Q: What surface of the target, a vertebrate ISWI HAND domain-containing protein, does this 88-residue minibinder cover?

Target: APRPPKQPNVQDFQFFPPRLFELLEKEILYYRKTIGYKVPRNPDLPNAAQAQKEEQLKIDEAEPLNDEELEEKEKLLTQVYIYSLYST

Starting binder: SAEEIAELGEEILELLERGEEAEEELPEAIERFIEKALEEAGSLSAKEQAAVMIMLFEAIRVPSRGASPEERRKAIKVIRFALEQMRS

Folding the sequences together gives this model.
């Protein structure tokens, strides 16, 4: 089967593994849950109501990162921060 | 574009510096930043992506966790650093 080609990940994201994106998604979902974010309906989508419901469910079910995930996040973000300091 | 993302990041920084008076405005500014950054992340340079990643994690951390004044000041410093990295 062909690989899915549509996710632009990384022009030079070899330093930023997919795991960091997974943790970012979890943090964004939890943030949206804490502020009571309501997903707007996008009328341009086929099945816009279903898409809205599915995204809202992800937010409503979001949980904060556990301790292991927080340690992992801090390690990975420290690497990004160091990379940013020295990559001129 | 990286310029548009930086402008949205600057708006978040300005709102954070205003403190309590801007708290109602902050979620909308963060949401615009999230949407633009995630839409265009793949087209940014590695250095720009590092900065955006840092800003995303910091911007959502402050409202979702009820940041102390000290934590808010740290977030401001980190976001300012990241914006400077986008320019260099």
């Amino acid at each position: 089967a062909p690989r899915p080609p549509k996710q632009p990940n990384v022009q030079d994201f070899q330093f930023f593994p997919p795991r960091l994106f997974e943790l970012l998604e979890k943090e964004i979902l939890y943030y949206r849950k804490t502020i009571g974010y309501k997903v707007p309906r996008n009328p341009d989508l086929p099945n816009a109501a279903q898409a809205q419901k599915e995204e809202q469910l992800k937010i409503d079910e979001a949980e904060p990162l556990n301790d292991e995930e927080l340690e992992e996040k801090e390690k990975l973000l420290t690497q990004v921060y160091i990379y940013s300091l020295y990559s001129t | 574009s990286a310029e548009e993302i930086a402008e949205l990041g600057e708006e978040i920084l300005e709102l954070l510096e205003r403190g309590e008076e801007a708290e109602e405005e902050l979620p909308e500014a963060i949401e615009r930043f999230i949407e633009k950054a995630l839409e265009e992340a793949g087209s940014l340079s590695a250095k720009e992506q590092a900065a955006v990643m840092i800003m995303l994690f910091e911007a959502i951390r402050v409202p979702s966790r009820g940041a102390s004044p000290e934590e808010r000041r740290k977030a401001i410093k980190v976001i300012r650093f990241a914006l400077e990295q986008m320019r260099s």

A: It covers a largely hydrophobic face, formed by the target's helices from Leu20 to Ile35 and Lys73 to Leu85, with nearby loops. All structures and binding effects here are computed, with none measured experimentally. Each variant is compared with the reference, the best design so far.

Q: Binder Leu38, in helix 2, grazes target Ile28. What does Leu38Arg do?

A: The variant is predicted to bind worse. Arginine finds no lasting partner, although binder Pro27 now rests against target Ile35. A charged side chain probably suits this greasy edge poorly.

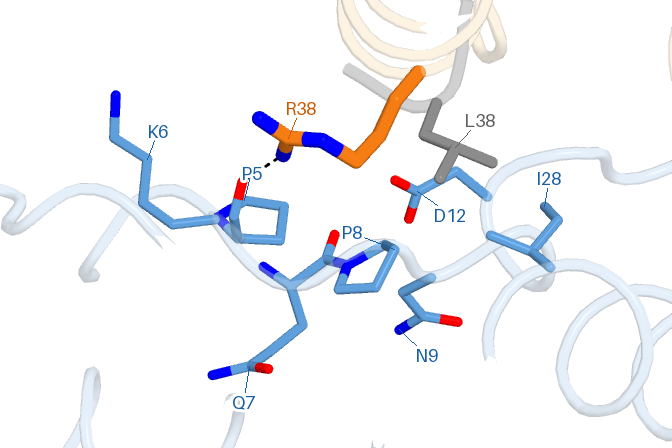
Leu38Arg is shown with target residues including Pro8 and Ile28, with the old side chain gray, the new one orange and the target's residues blue. These views use one predicted model apiece and draw its polar contacts as dashes; a bond that most other predictions lack is treated as absent in the text.

Q: And Pro27Ile, where the proline only brushes target Tyr31 and Ile35?

A: Predicted binding is essentially unchanged. Isoleucine settles against Ile35, but this peripheral contact seems to add little.

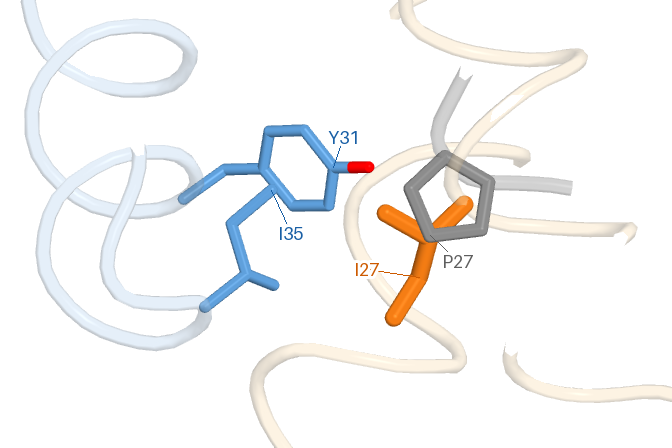
Pro27Ile is shown with target Tyr31 and Ile35.

Q: Phe57, in binder helix 3, lies against target Leu20, Leu23, Leu24, Glu27, Lys73 and Leu77. What about Phe57Leu?

A: Predicted binding is greatly reduced. Leucine keeps Leu24, Lys73 and Leu77 but loses the rest. The broad ring is probably needed to span both target helices.

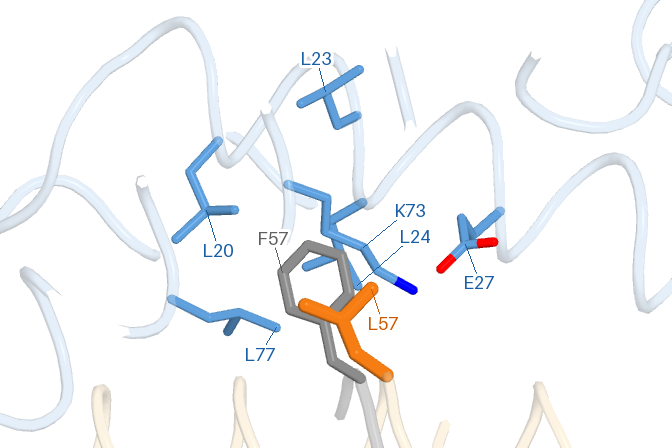
Phe57Leu is shown with target Leu20, Leu23, Leu24, Glu27, Lys73 and Leu77.

Q: Gln85, in binder helix 4, just reaches target Ser84. How does Gln85Val fare?

A: It leaves predicted binding about the same. Valine sits more snugly against Ser84, but a small nonpolar group apparently gains little beside a polar residue.

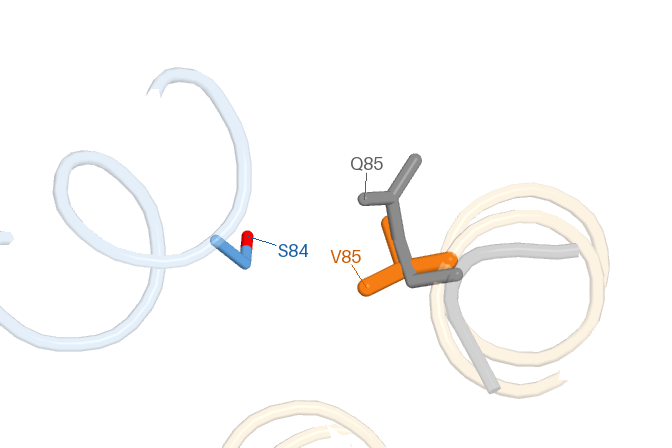
Gln85Val is shown with target Ser84.

Q: What happens with Phe57Ile, at the ring that bridges those target helices?

A: This variant is predicted to bind worse. Isoleucine holds only Lys73 and Leu77, and binder Arg61 comes near the like-charged Lys73. Binder Ser64 leaves target Tyr31, while binder Glu31 and Gln49 gain contacts. Again the pocket seems underfilled, though the contacts don't explain why leucine costs more.

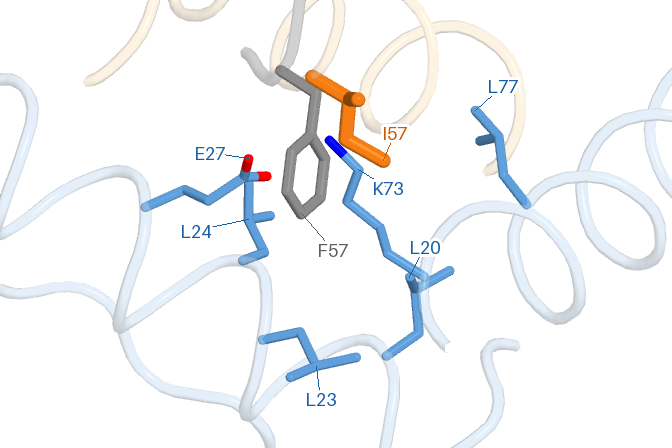
Phe57Ile is shown with target residues including Leu24, Lys73 and Leu77.

Q: Binder Ile60 nestles against target Glu27, Ile28 and Tyr31. What follows from Ile60His?

A: It is predicted to bind far worse. No reliable bound arrangement emerges, so its contacts are unknown. A polar ring may fit badly where a branched hydrocarbon sat.

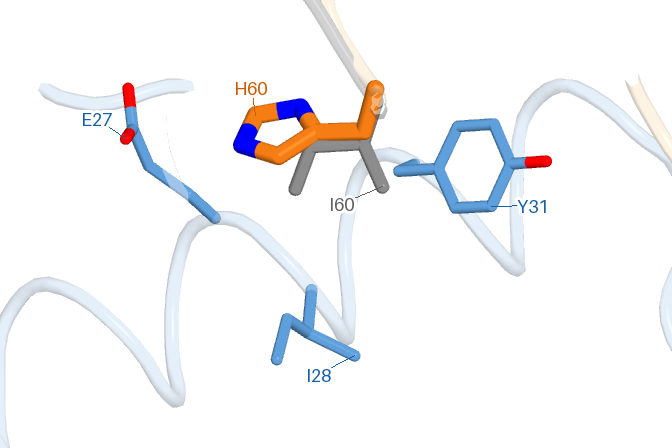
Ile60His is shown with target Glu27, Ile28 and Tyr31.

Q: Binder Glu31 forms a salt bridge with target Arg32 and leans on Tyr37. What does Glu31Phe do?

A: Predicted binding is sharply reduced, and the binder's placement becomes uncertain. Phenylalanine cannot pair with the arginine's charge, which is probably part of the cost.

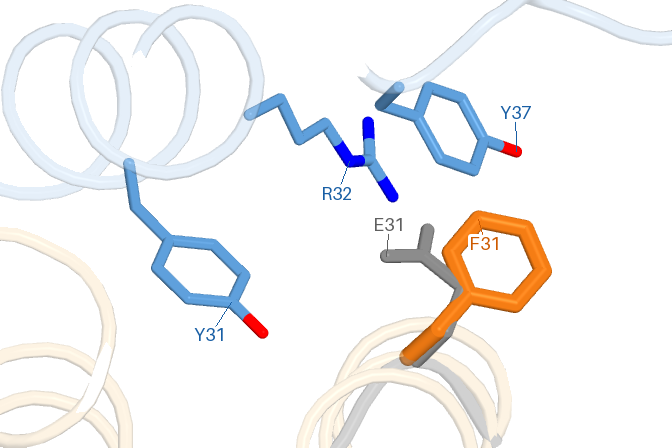
Glu31Phe is overlaid on the reference pose, with target Tyr31, Arg32 and Tyr37.

Q: And Glu31Tyr, replacing that same partner of Arg32 and Tyr37?

A: The variant is predicted to bind worse. Tyrosine keeps the Tyr37 contact but lacks the salt bridge. Both aromatic replacements suggest that the charge matters, with tyrosine's hydroxyl perhaps better tolerated in this polar setting.

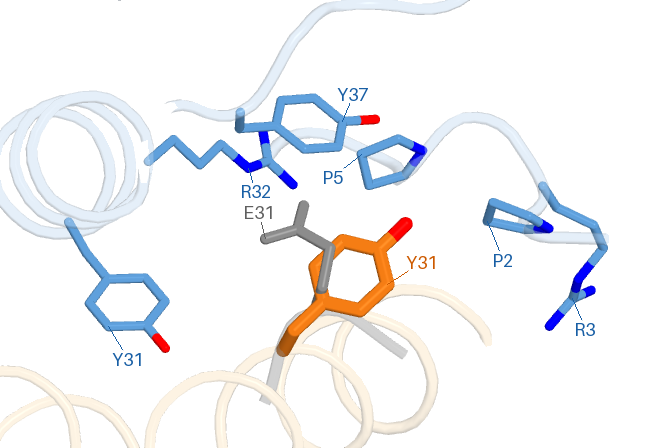
Glu31Tyr is shown with target residues including Arg32 and Tyr37.

Q: What about Ile60Ser, at the binder position touching target Glu27, Ile28 and Tyr31?

A: Predicted binding is reduced. Serine reaches only Tyr31, and binder Ala46, Ile54 and Phe81 lose contacts with target Tyr83, Val80 and Leu85, respectively. Together with histidine, this suggests that the site needs nonpolar bulk.

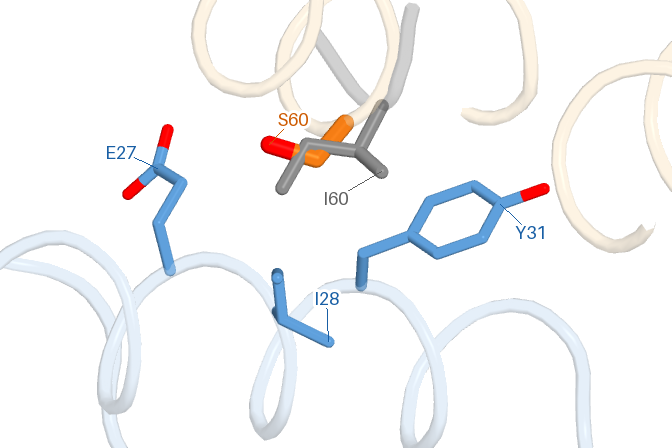
Ile60Ser is shown with target Glu27, Ile28 and Tyr31.

Q: Met53, in binder helix 3, contacts target Leu20, Phe21 and Leu24. How does Met53Val fare?

A: It is predicted to bind better and becomes the reference. Valine keeps Phe21 and meets target Phe13, giving up the leucines. A compact side chain may let the target's aromatic loop settle closer.

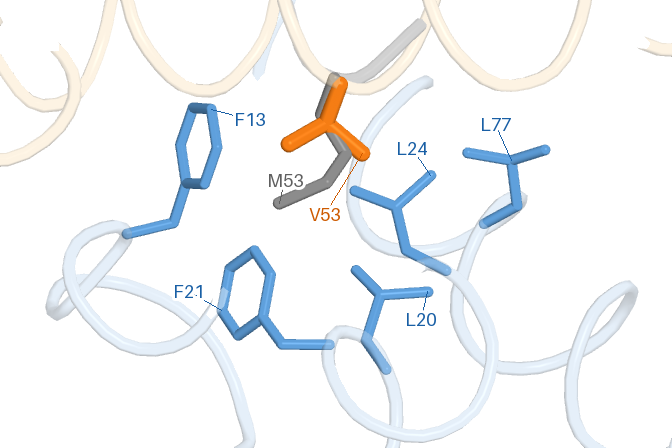
Met53Val is shown with target residues including Phe13, Leu20, Phe21 and Leu24.

Q: In this reference, binder Gln85 skims target Ser84 and Thr88. What does Gln85Arg do?

A: Predicted binding is improved, so the replacement is carried forward with Met53Val. Arginine hydrogen-bonds to the backbone of target Ser84 and Ser87, and to the Ser87 side chain. Binder Lys47 also engages target Thr88 and binder Gln49 meets target Gln14, though Val53 loses Phe21. A long hydrogen-bond donor probably suits the exposed oxygens where this target helix ends.

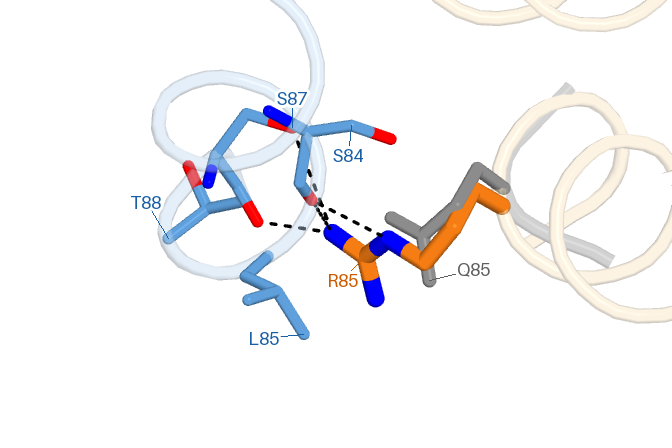
Gln85Arg is shown with target Ser84, Leu85, Ser87 and Thr88.

Q: Binder Ile34 rests on target Ile28 and Tyr31. What about Ile34Met?

A: The variant is predicted to bind worse. Methionine keeps both partners. Binder Ser64 and Arg65 gain contacts, including a salt bridge from Arg65 to target Glu27, but binder Leu38 and Gln49 lose target Val10 and Gln14. The longer, more flexible chain may shift the binder away from that end.

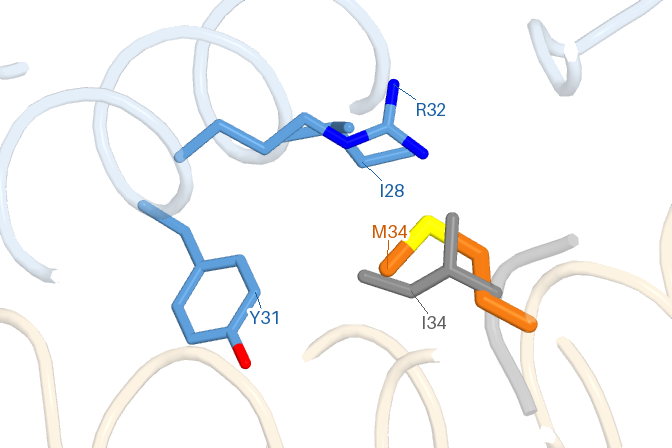
Ile34Met is shown with target Ile28, Tyr31 and Arg32.

Q: Leu44, in a binder loop, lightly touches target Phe13 and Phe15. What follows from Leu44Trp?

A: Predicted binding is reduced. Tryptophan merely grazes Phe15, while binder Gln49 and Leu56 lose their packing with target Gln14 and Phe13. The large ring may disturb the target's loop.

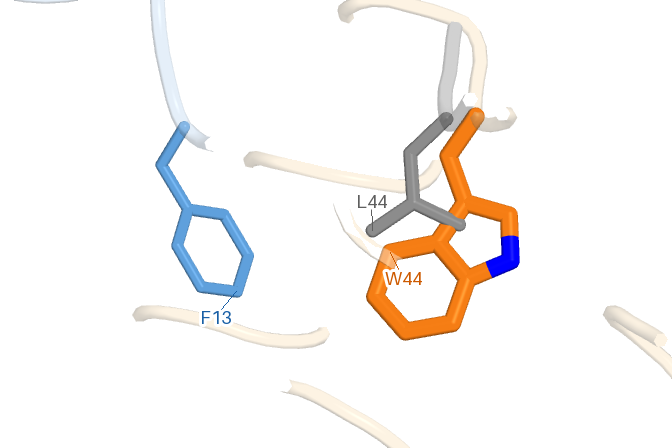
Leu44Trp is shown with target Phe13.

Q: And Ile30Val, where the binder's isoleucine lies against target Tyr31?

A: There is no appreciable change in predicted binding. Valine retains the contact, so the extra carbon appears dispensable.

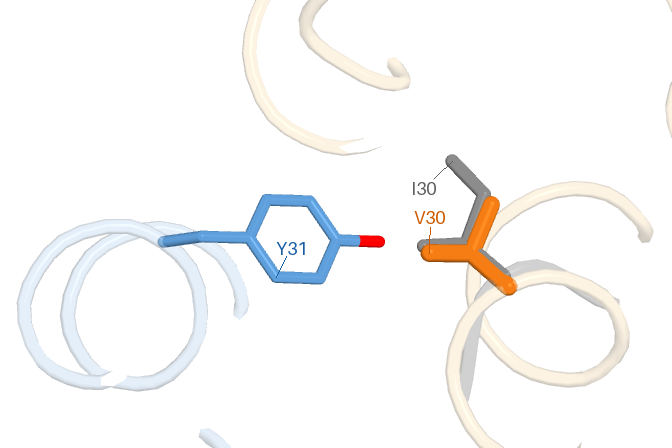
Ile30Val is shown with target Tyr31.

Q: Binder Ile54 presses against target Val80 and Tyr81. What does Ile54Val do?

A: It is predicted to bind much worse. Valine only brushes target Leu77 and Val80 and loses Tyr81. Binder Val53 regains target Phe21, but Gln49 no longer packs against Gln14. Here the extra carbon seems essential for reaching the target helix.

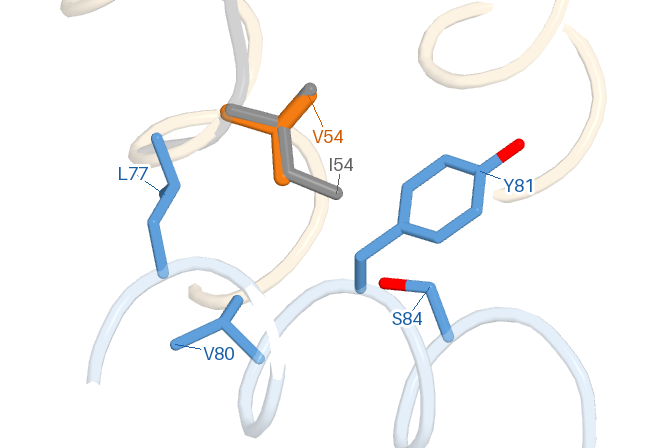
Ile54Val is shown with target Leu77, Val80, Tyr81 and Ser84.

Q: Binder Glu39 makes faint contact with target Pro8. How does Glu39Tyr fare?

A: Predicted binding stays about level. The new residue lies against target Lys6 and hydrogen-bonds to it through backbone, and binder Leu38, Ser64 and Arg65 also gain contacts. These additions may be too peripheral to matter.

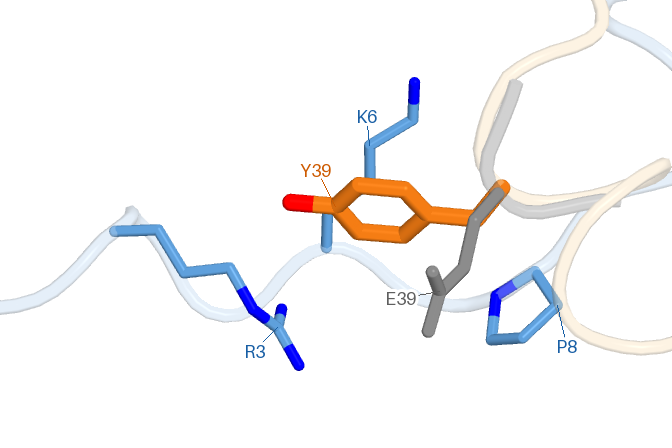
Glu39Tyr is shown with target Arg3, Lys6 and Pro8.

Q: Binder Glu35 hydrogen-bonds to target Tyr37. What about Glu35Phe?

A: Predicted binding is practically unchanged. Phenylalanine has no persistent partner, suggesting that the hydrogen bond is worth little, perhaps because water competes for it.

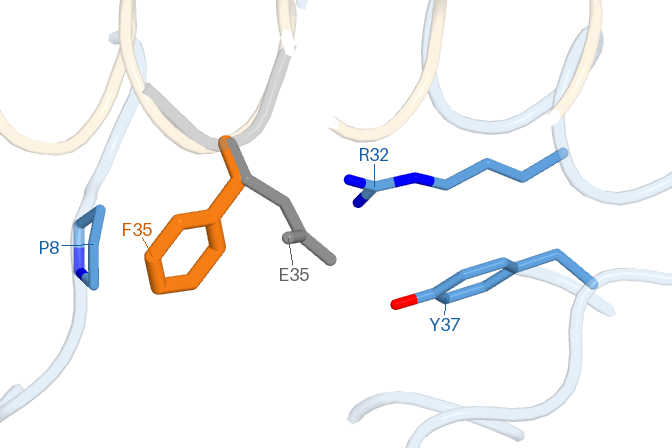
Glu35Phe is shown with target Pro8, Arg32 and Tyr37.

Q: Binder Arg85 hydrogen-bonds to target Ser84 and Ser87. What happens with Arg85Ser?

A: The variant is predicted to bind worse. Serine bonds to Ser84 but misses Ser87. Binder Lys47 and Leu38 lose target Thr88 and Val10, although Gln49 gains a bond to the backbone of target Asp12. Like valine and glutamine, serine probably lacks arginine's reach.

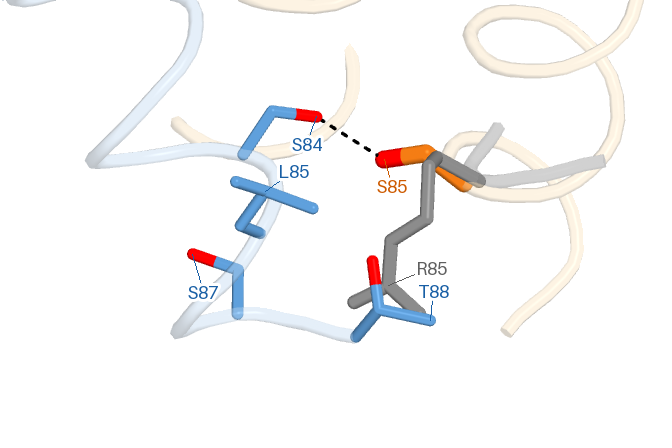
Arg85Ser is shown with target Ser84, Leu85, Ser87 and Thr88.

Q: Which design is best overall?

A: It is Met53Val+Gln85Arg, which has a confidently modelled interface and is predicted to bind far better than the start.

Final binder: SAEEIAELGEEILELLERGEEAEEELPEAIERFIEKALEEAGSLSAKEQAAVVIMLFEAIRVPSRGASPEERRKAIKVIRFALERMRS

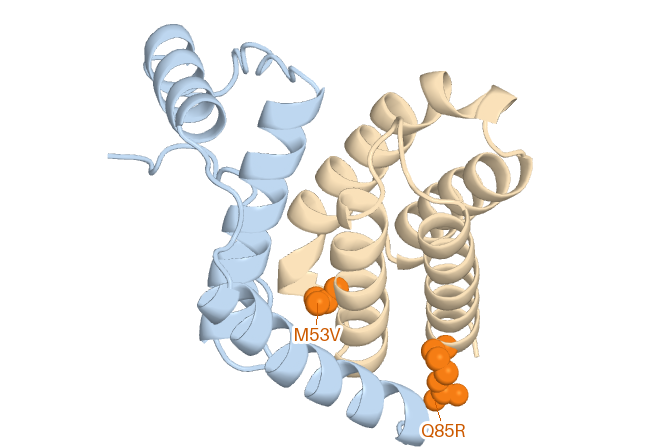
The final complex is shown with the target pale blue, the binder pale orange, and the Met53Val+Gln85Arg side chains as orange spheres.

Q: What does this target want from a binder?

A: The predictions favor a closely fitted hydrophobic core on binder helix 3. That means phenylalanine at 57 between the target helices, isoleucine at 54 against target Val80 and Tyr81, isoleucine at 60 against target Ile28 and Tyr31, and compact valine at 53 beside target Phe13. On helix 2, they favor keeping Ile34 and Leu38.

They also favor polar anchors at the margins: binder Glu31 paired with target Arg32, and binder Arg85 reaching target Ser84 and Ser87. Binder positions 27, 30, 35 and 39 tolerate the replacements tried.

The predictions argue against shrinking binder residues 54, 57 or 85, and against polar replacements at 60, aromatic rings at 31, methionine at 34, arginine at 38 and tryptophan at 44.